Fitting a Minibinder to the Surface of RusA

The site on the crossover junction endodeoxyribonuclease RusA from Thermus posed a problem of mixed chemistry. Leucines and valines lay among aspartates, lysine and arginines, so a binder had to cover nonpolar surface without stripping water from charged groups and leaving them unpaired.

The target sequence was: MANVLPRARSVALEATLPWPPSVNHYWAARGNGRYLAPHAQRWHKEAWATLRAAWRGKPMRGEVAVLVVLHPPDRRRRDLDNILKAVLDALVHAGVLQDDSQVAELHAVRREACRPGRVEIRVERL

The starting minibinder, 65 residues long, was: MKDEEVTISLRKLDPNSPEYKEQYEIYKKLYAKYKESPSDSLYGALVRLAFRLGVFPLELTLERR

Nothing was assayed, and all structures and effects on binding were computed predictions. Each candidate was made by replacements in the best design up to that point, called the parent sequence. In the starting model, the binder's strand paired with a target strand, its second helix lay against the target helix bearing D81 and K85, and its C-terminal loop reached toward target D100 and R34.

The first candidate combined E5V, A45D and F51L. Loop residue E5 had touched target V109 and formed a salt bridge with R111. In the second helix, A45 had no steady partner, while F51 rested on target L88, V103 and L106. Where these replacements were made, predicted affinity slipped. No reliable bound arrangement emerged, so the loss could not be traced to any one contact.

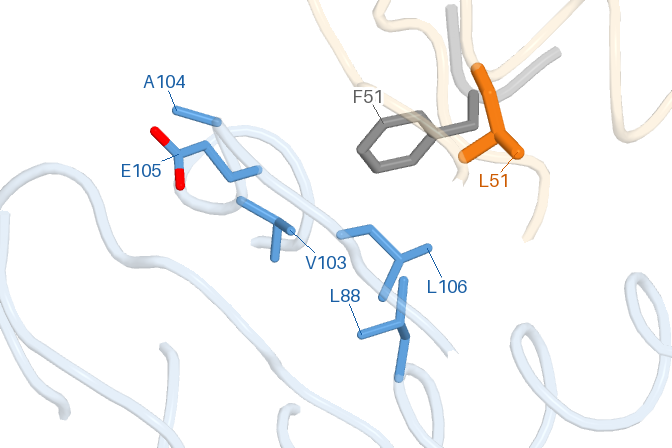
F51L is shown near target L88, V103 and L106, with the old side chain gray, the new one orange and target residues blue. In every panel, a dashed line is a polar contact in that particular model; the text follows the consensus of the predictions, so the two can differ.

The next candidate carried I8L, K12H and F51I. Strand residue I8 had lain against target L80, L84 and A108, loop residue K12 against target S101, and F51 against its nonpolar patch. When the three were applied, binding was expected to weaken. Again the binder could not be placed with confidence, which left the cause open.

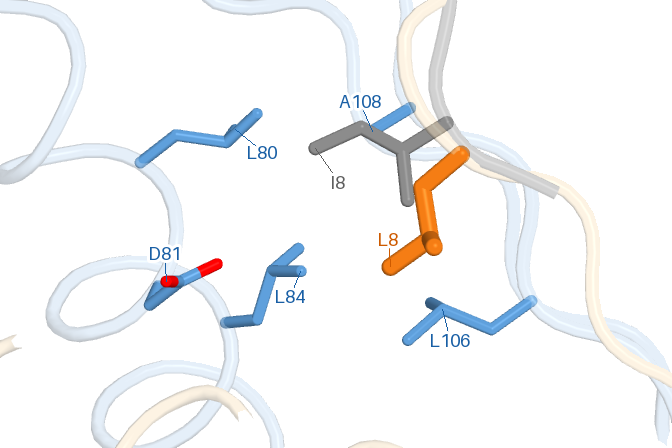
I8L is shown among target L80, L84 and A108.

Y43F and V47F, in the second helix, were tried with E63P in the loop. Y43 had touched target V23 and N82, V47 only target K85, and binder E63 nothing consistently. For this set, the predicted outcome was a gain of affinity, and it became the parent sequence. F43 added target D81 and K85 to the old contacts, while F47 spanned target D81, L84, K85, L88 and L106. P63 found no steady partner, but binder R11 and F51 gained target E105. The larger ring at 47 probably reached leucines that valine could not, although the replacements were not separated.

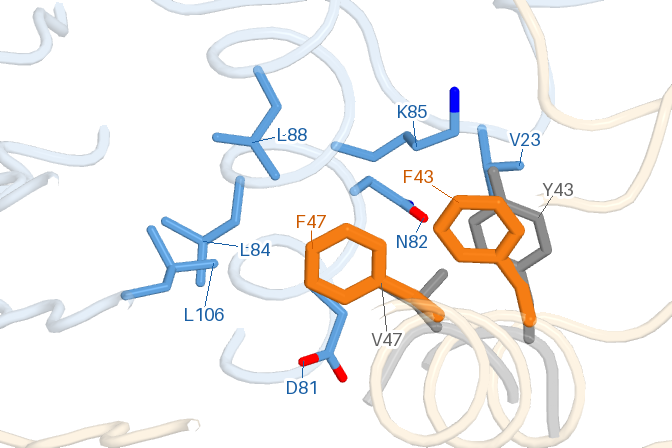
Y43F and V47F are shown with target V23, D81, N82, L84, K85, L88 and L106.

F43A and F47V then removed both rings from the surface around target D81 and K85, and L60M altered a loop residue that grazed target W27 and K85. The computed affinity of this variant, set against the parent sequence, came out behind. A43 and V47 made only glancing contacts, as did M60. Lost helix packing was the likely cause, despite new contacts from binder G44 to target N82 and from binder F56 to target L88.

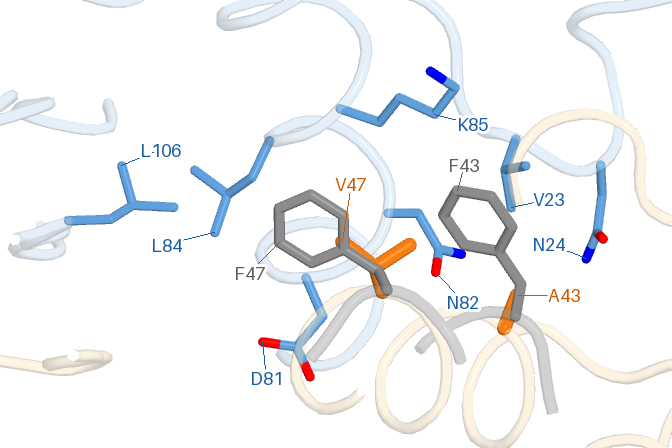
F47V and F43A are shown near target V23, D81, N82, K85 and L106.

F56S, P57T and T61N all fell in the C-terminal loop. F56 had leaned on target D100, P57 had no stable contact, and T61 had brushed target W27 and R34. With these made, modelled affinity climbed, and all three were carried forward. S56 hydrogen-bonded to target D99 and D100, and T57 to target K85 and D100. N61 stayed free, while binder R64 settled on target R34. Small polar residues plausibly suited the carboxylates better, and replacing proline also freed a backbone NH.

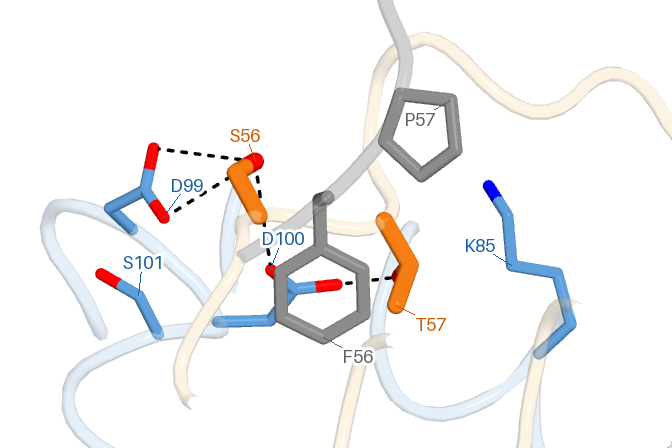
F56S and P57T are shown with target K85, D99 and D100, the old binder overlaid on the new pose.

Another candidate joined V6E, K12A and L62S. V6 had only skimmed target A108 and V109. K12 by now formed a salt bridge with target E63 and hydrogen bonds to the target backbone at S101 and A104, while L62 lay on target Y26, N82 and K85 and bonded to W27. When these replacements were applied, the association was predicted to weaken. E6 gained a salt bridge and a backbone bond with target R110, but A12 kept only its backbone bond to target A104, S62 scarcely reached target W27, and binder R64 left target R34. The losses apparently outweighed the new ion pair.

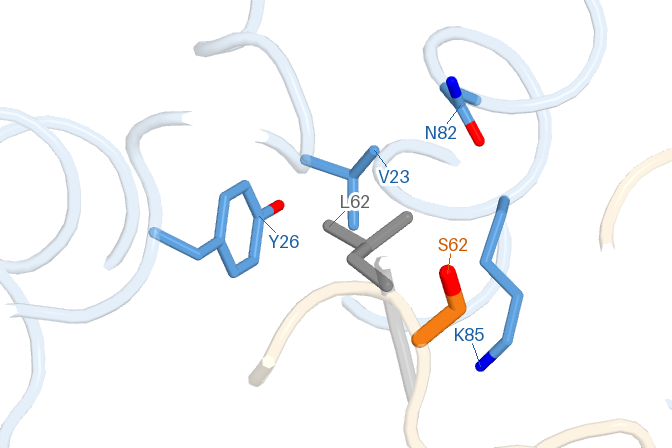
L62S is shown beside target Y26, N82 and K85.

E5D shortened an acidic side chain that now made only faint contact with target V109 and R110. The predicted outcome was essentially no change in affinity, and the parent sequence stood. D5 remained just as peripheral, which probably explained why its length mattered little.

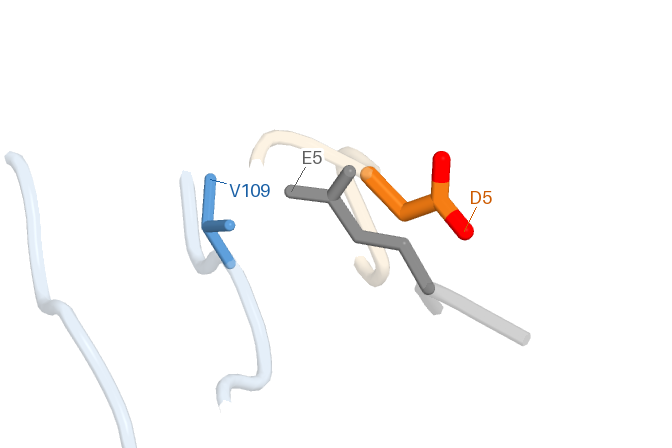
E5D is shown near target V109, the old binder overlaid on the new pose.

V6A, S56N and R64H came next. V6 had been marginal, S56 had bonded to target D99 and D100, and R64 had lain against target R34 despite their like charges. The variant's predicted affinity came out about even with the parent sequence, which was retained. A6 made a backbone bond to target R110, N56 still bonded to target D99, and binder T57 gained a bond to target K85, whereas H64 only brushed target W27 and R34. Small gains and losses may have cancelled.

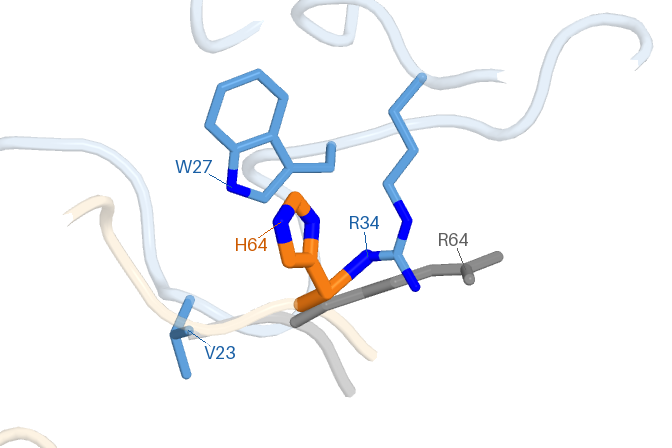
R64H is shown with target V23, W27 and R34.

F47L changed only the helix residue that bridged target D81, L84, K85, L88 and L106. Where leucine was substituted, computed affinity fell. L47 kept target D81 and K85 but lost all three leucines, and an added bond from binder T57 to target K85 did not compensate. This isolated replacement suggested that being nonpolar was insufficient here, and that the reach of the ring mattered.

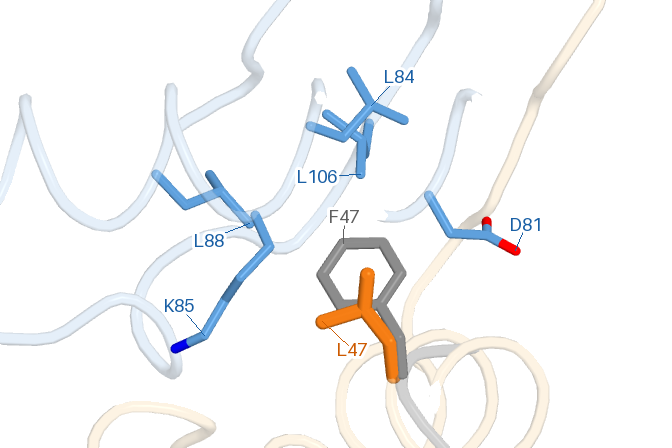
F47L is shown among target D81, L84, K85, L88 and L106.

E5A was paired with V55K. E5 had hovered by target V109 and R110, and loop residue V55 had no lasting contact. When both were applied, binding was expected to strengthen, and this candidate became the parent sequence. A5 stayed marginal, and K55 only approached target D100 and S101. Farther along the binder, N61 bonded to target K85 and P63 met target W27 and R34, while L62 left target Y26 and R64 left target R34. A more positive binder may have suited the nearby aspartates, but direct contacts at the replaced positions did not explain the gain.

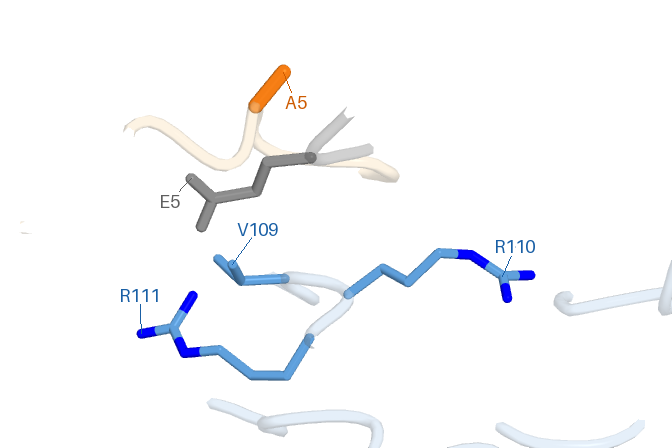
E5A is shown near target V109, R110 and R111.

R64S removed an arginine that, in the new parent sequence, hydrogen-bonded to target N82. The predicted result was a loss of affinity. S64 made only slight contact with target R34, and binder P63 no longer rested there. Serine was presumably too short to reach target N82. Histidine had been tolerated earlier, but in a background where the arginine did not make this bond.

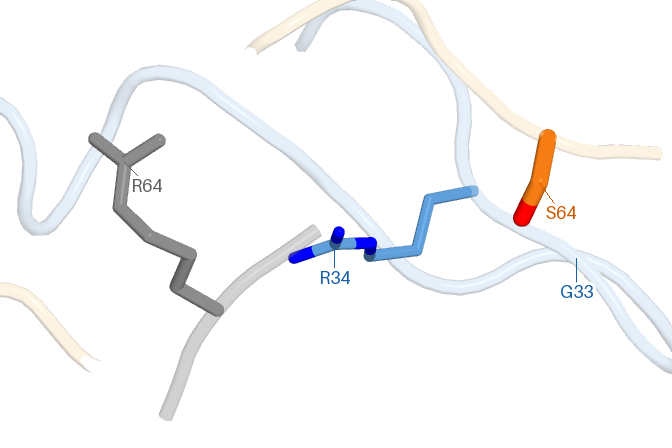
R64S is shown by target G33 and R34, the old binder overlaid on the new pose.

E4P and R64G altered both ends of the binder, where E4 had formed a salt bridge with target R111 and R64 had bonded to target N82. In modelled affinity, this variant finished behind the parent sequence. Neither new residue held a contact. Binder F43, N61 and P63 also lost target D81, K85 and W27, respectively, although binder R48 and L58 gained packing. Removing two polar anchors probably loosened the fit, with the share of each unknown.

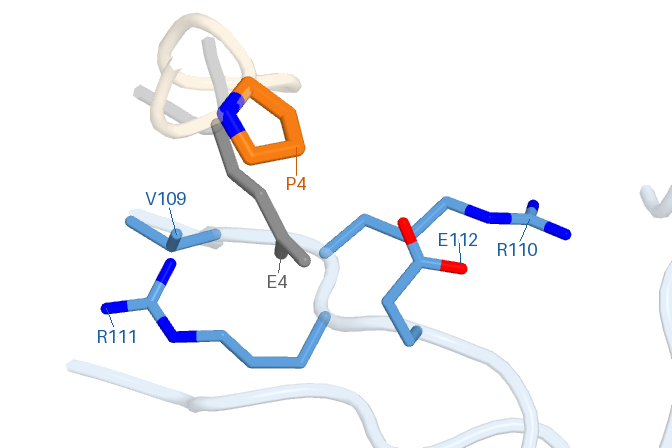
E4P is shown beside target V109, R110, R111 and E112.

F51M replaced a helix ring that now lay along target V103, A104, E105 and L106. With this single replacement, predicted affinity rose, and methionine entered the parent sequence. M51 nestled against target L88 and L106. Its flexible, unbranched chain may have fitted between these leucines better than a rigid ring. Branched leucine and isoleucine had appeared here only alongside other replacements, so their own effects remained uncertain.

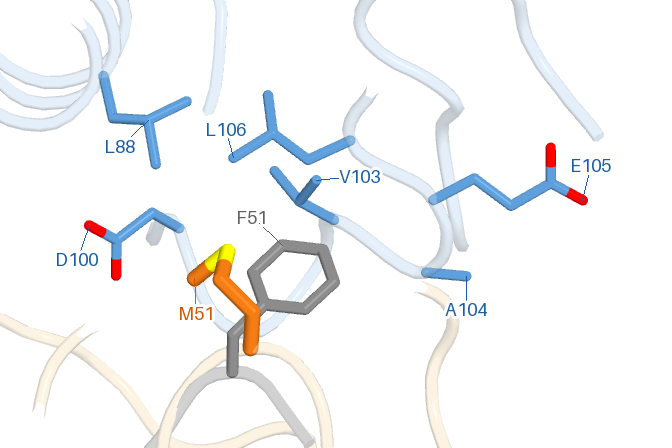
F51M is shown with target L88, V103, A104, E105 and L106.

S56K exchanged a loop serine that hydrogen-bonded to target D99. When it was applied, the hold on the target was predicted to weaken. K56 lay against target D99 without the hydrogen bond. A nearby opposite charge seemed a poor substitute for a short, well-placed donor such as serine or asparagine.

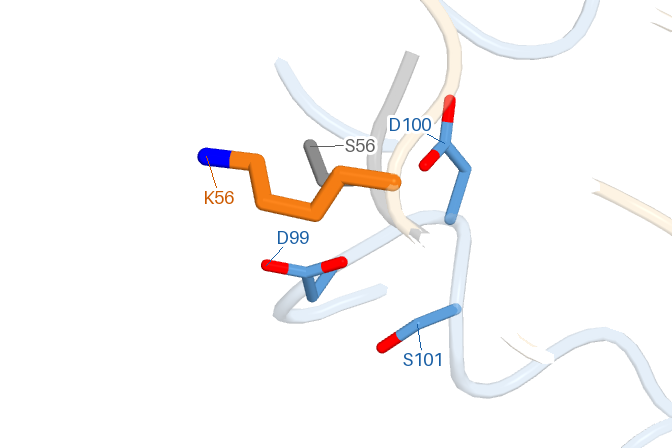
S56K is shown near target D99, D100 and S101.

S9D and R11A, in the strand, were combined with F43R. S9 had bonded to target H107, R11 had rested on target E105, and F43 had covered target D81, N82 and K85. The predicted outcome was a large loss of affinity. D9 kept its bond, but A11 hardly reached the target and R43 retained only target K85. Binder T57 lost its packing on that lysine, and R64 its bond to target N82. Placing a positive charge against the lysine was a plausible cause, though the strand replacements could have contributed.

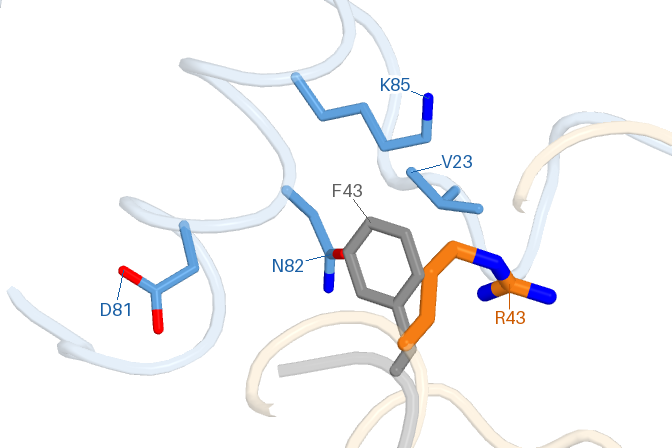
F43R is shown among target V23, D81, N82 and K85.

S9N, S56P and T57S followed. S9 had bonded to target H107 and S56 to target D99, while T57 had both bonded to and pressed against target K85 and D100. The variant's computed affinity came out far behind that of the parent sequence. N9 preserved its bond, but P56 lost the bond to target D99, and S57 bonded only to target D100. Proline cannot donate a hydrogen bond and restricts the backbone, so disruption of this polar loop was the likeliest explanation.

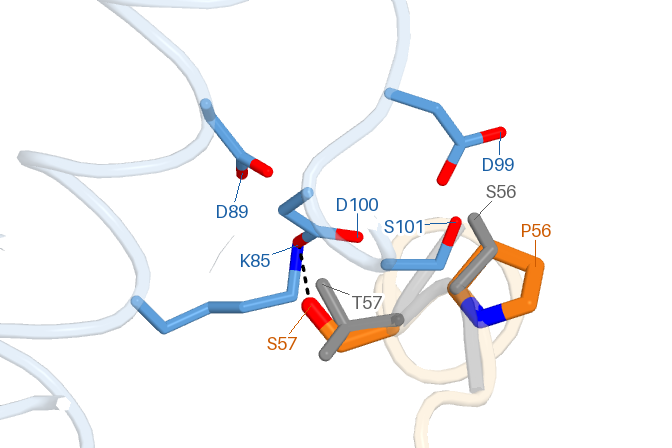
T57S and S56P are shown with target K85, D99 and D100.

L10I, R11L and P63V were made together. L10 had paired through its backbone with target L106, R11 had lain on target E105, and P63 on target W27 and R34. Where these were made, predicted affinity was roughly preserved, and the parent sequence stayed. All those contacts persisted, probably because backbone pairing and simple packing did not demand these particular side chains.

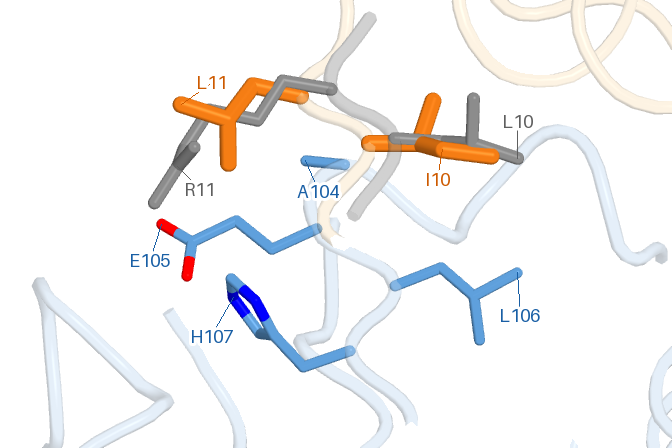
R11L and L10I are shown beside target A104, E105, L106 and H107.

F43S was combined with L62M and R65Y. F43 had covered target D81, N82 and K85, whereas L62 had merely grazed target W27 and R34, and R65 target N24. When the three were applied, binding was expected to weaken. Y65 found target H44 and H93, but S43 scarcely met target N82 and M62 stayed marginal. Binder N61 and R64 also lost their hydrogen bonds. The new terminal contacts apparently could not offset these losses.

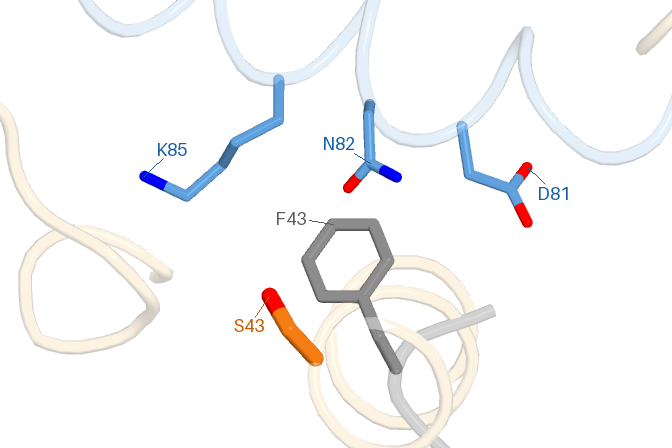
F43S is shown near target D81, N82 and K85.

The best design overall was the F51M candidate, predicted to bind far better than the starting minibinder. It carried E5A, Y43F, V47F, F51M, V55K, F56S, P57T, T61N and E63P.

Its sequence was: MKDEAVTISLRKLDPNSPEYKEQYEIYKKLYAKYKESPSDSLFGALFRLAMRLGKSTLELNLPRR

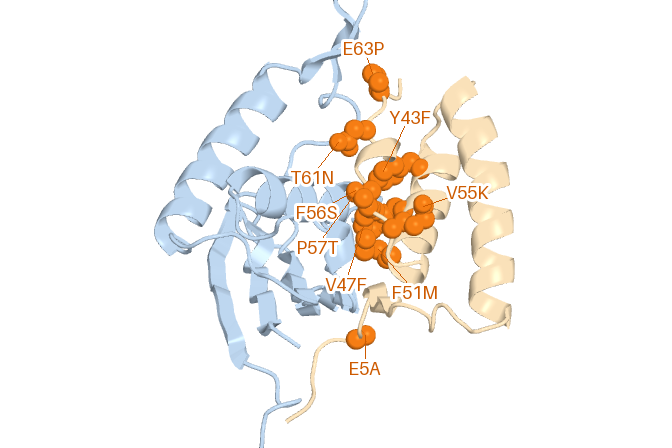
The final complex is shown with the target pale blue, the binder pale orange and side chains that differ from the start as orange spheres.

Taken together, the predictions favored a binder whose residues 7 to 12 paired by backbone with target A104 to A108, flanked by salt bridges from binder E4 to target R111 and from binder K12 to target E63. Binder positions 5, 10 and 11 tolerated some variation. On the helix, the predictions favored phenylalanine at 43 over target D81, N82 and K85, phenylalanine at 47 to reach target L84, L88 and L106, and flexible methionine at 51. In the loop, they favored small hydrogen-bonding residues at 56 and 57 for target D99, D100 and K85, and a long donor at 64 for target N82, with binder N61 and P63 lying against target W27.

They disfavored smaller side chains at 47, lysine at 56 and shortening R64 once it was bonded. On the less direct evidence of combined replacements, they also argued against small or charged residues at 43, proline at 56 and removal of the lysine at 12.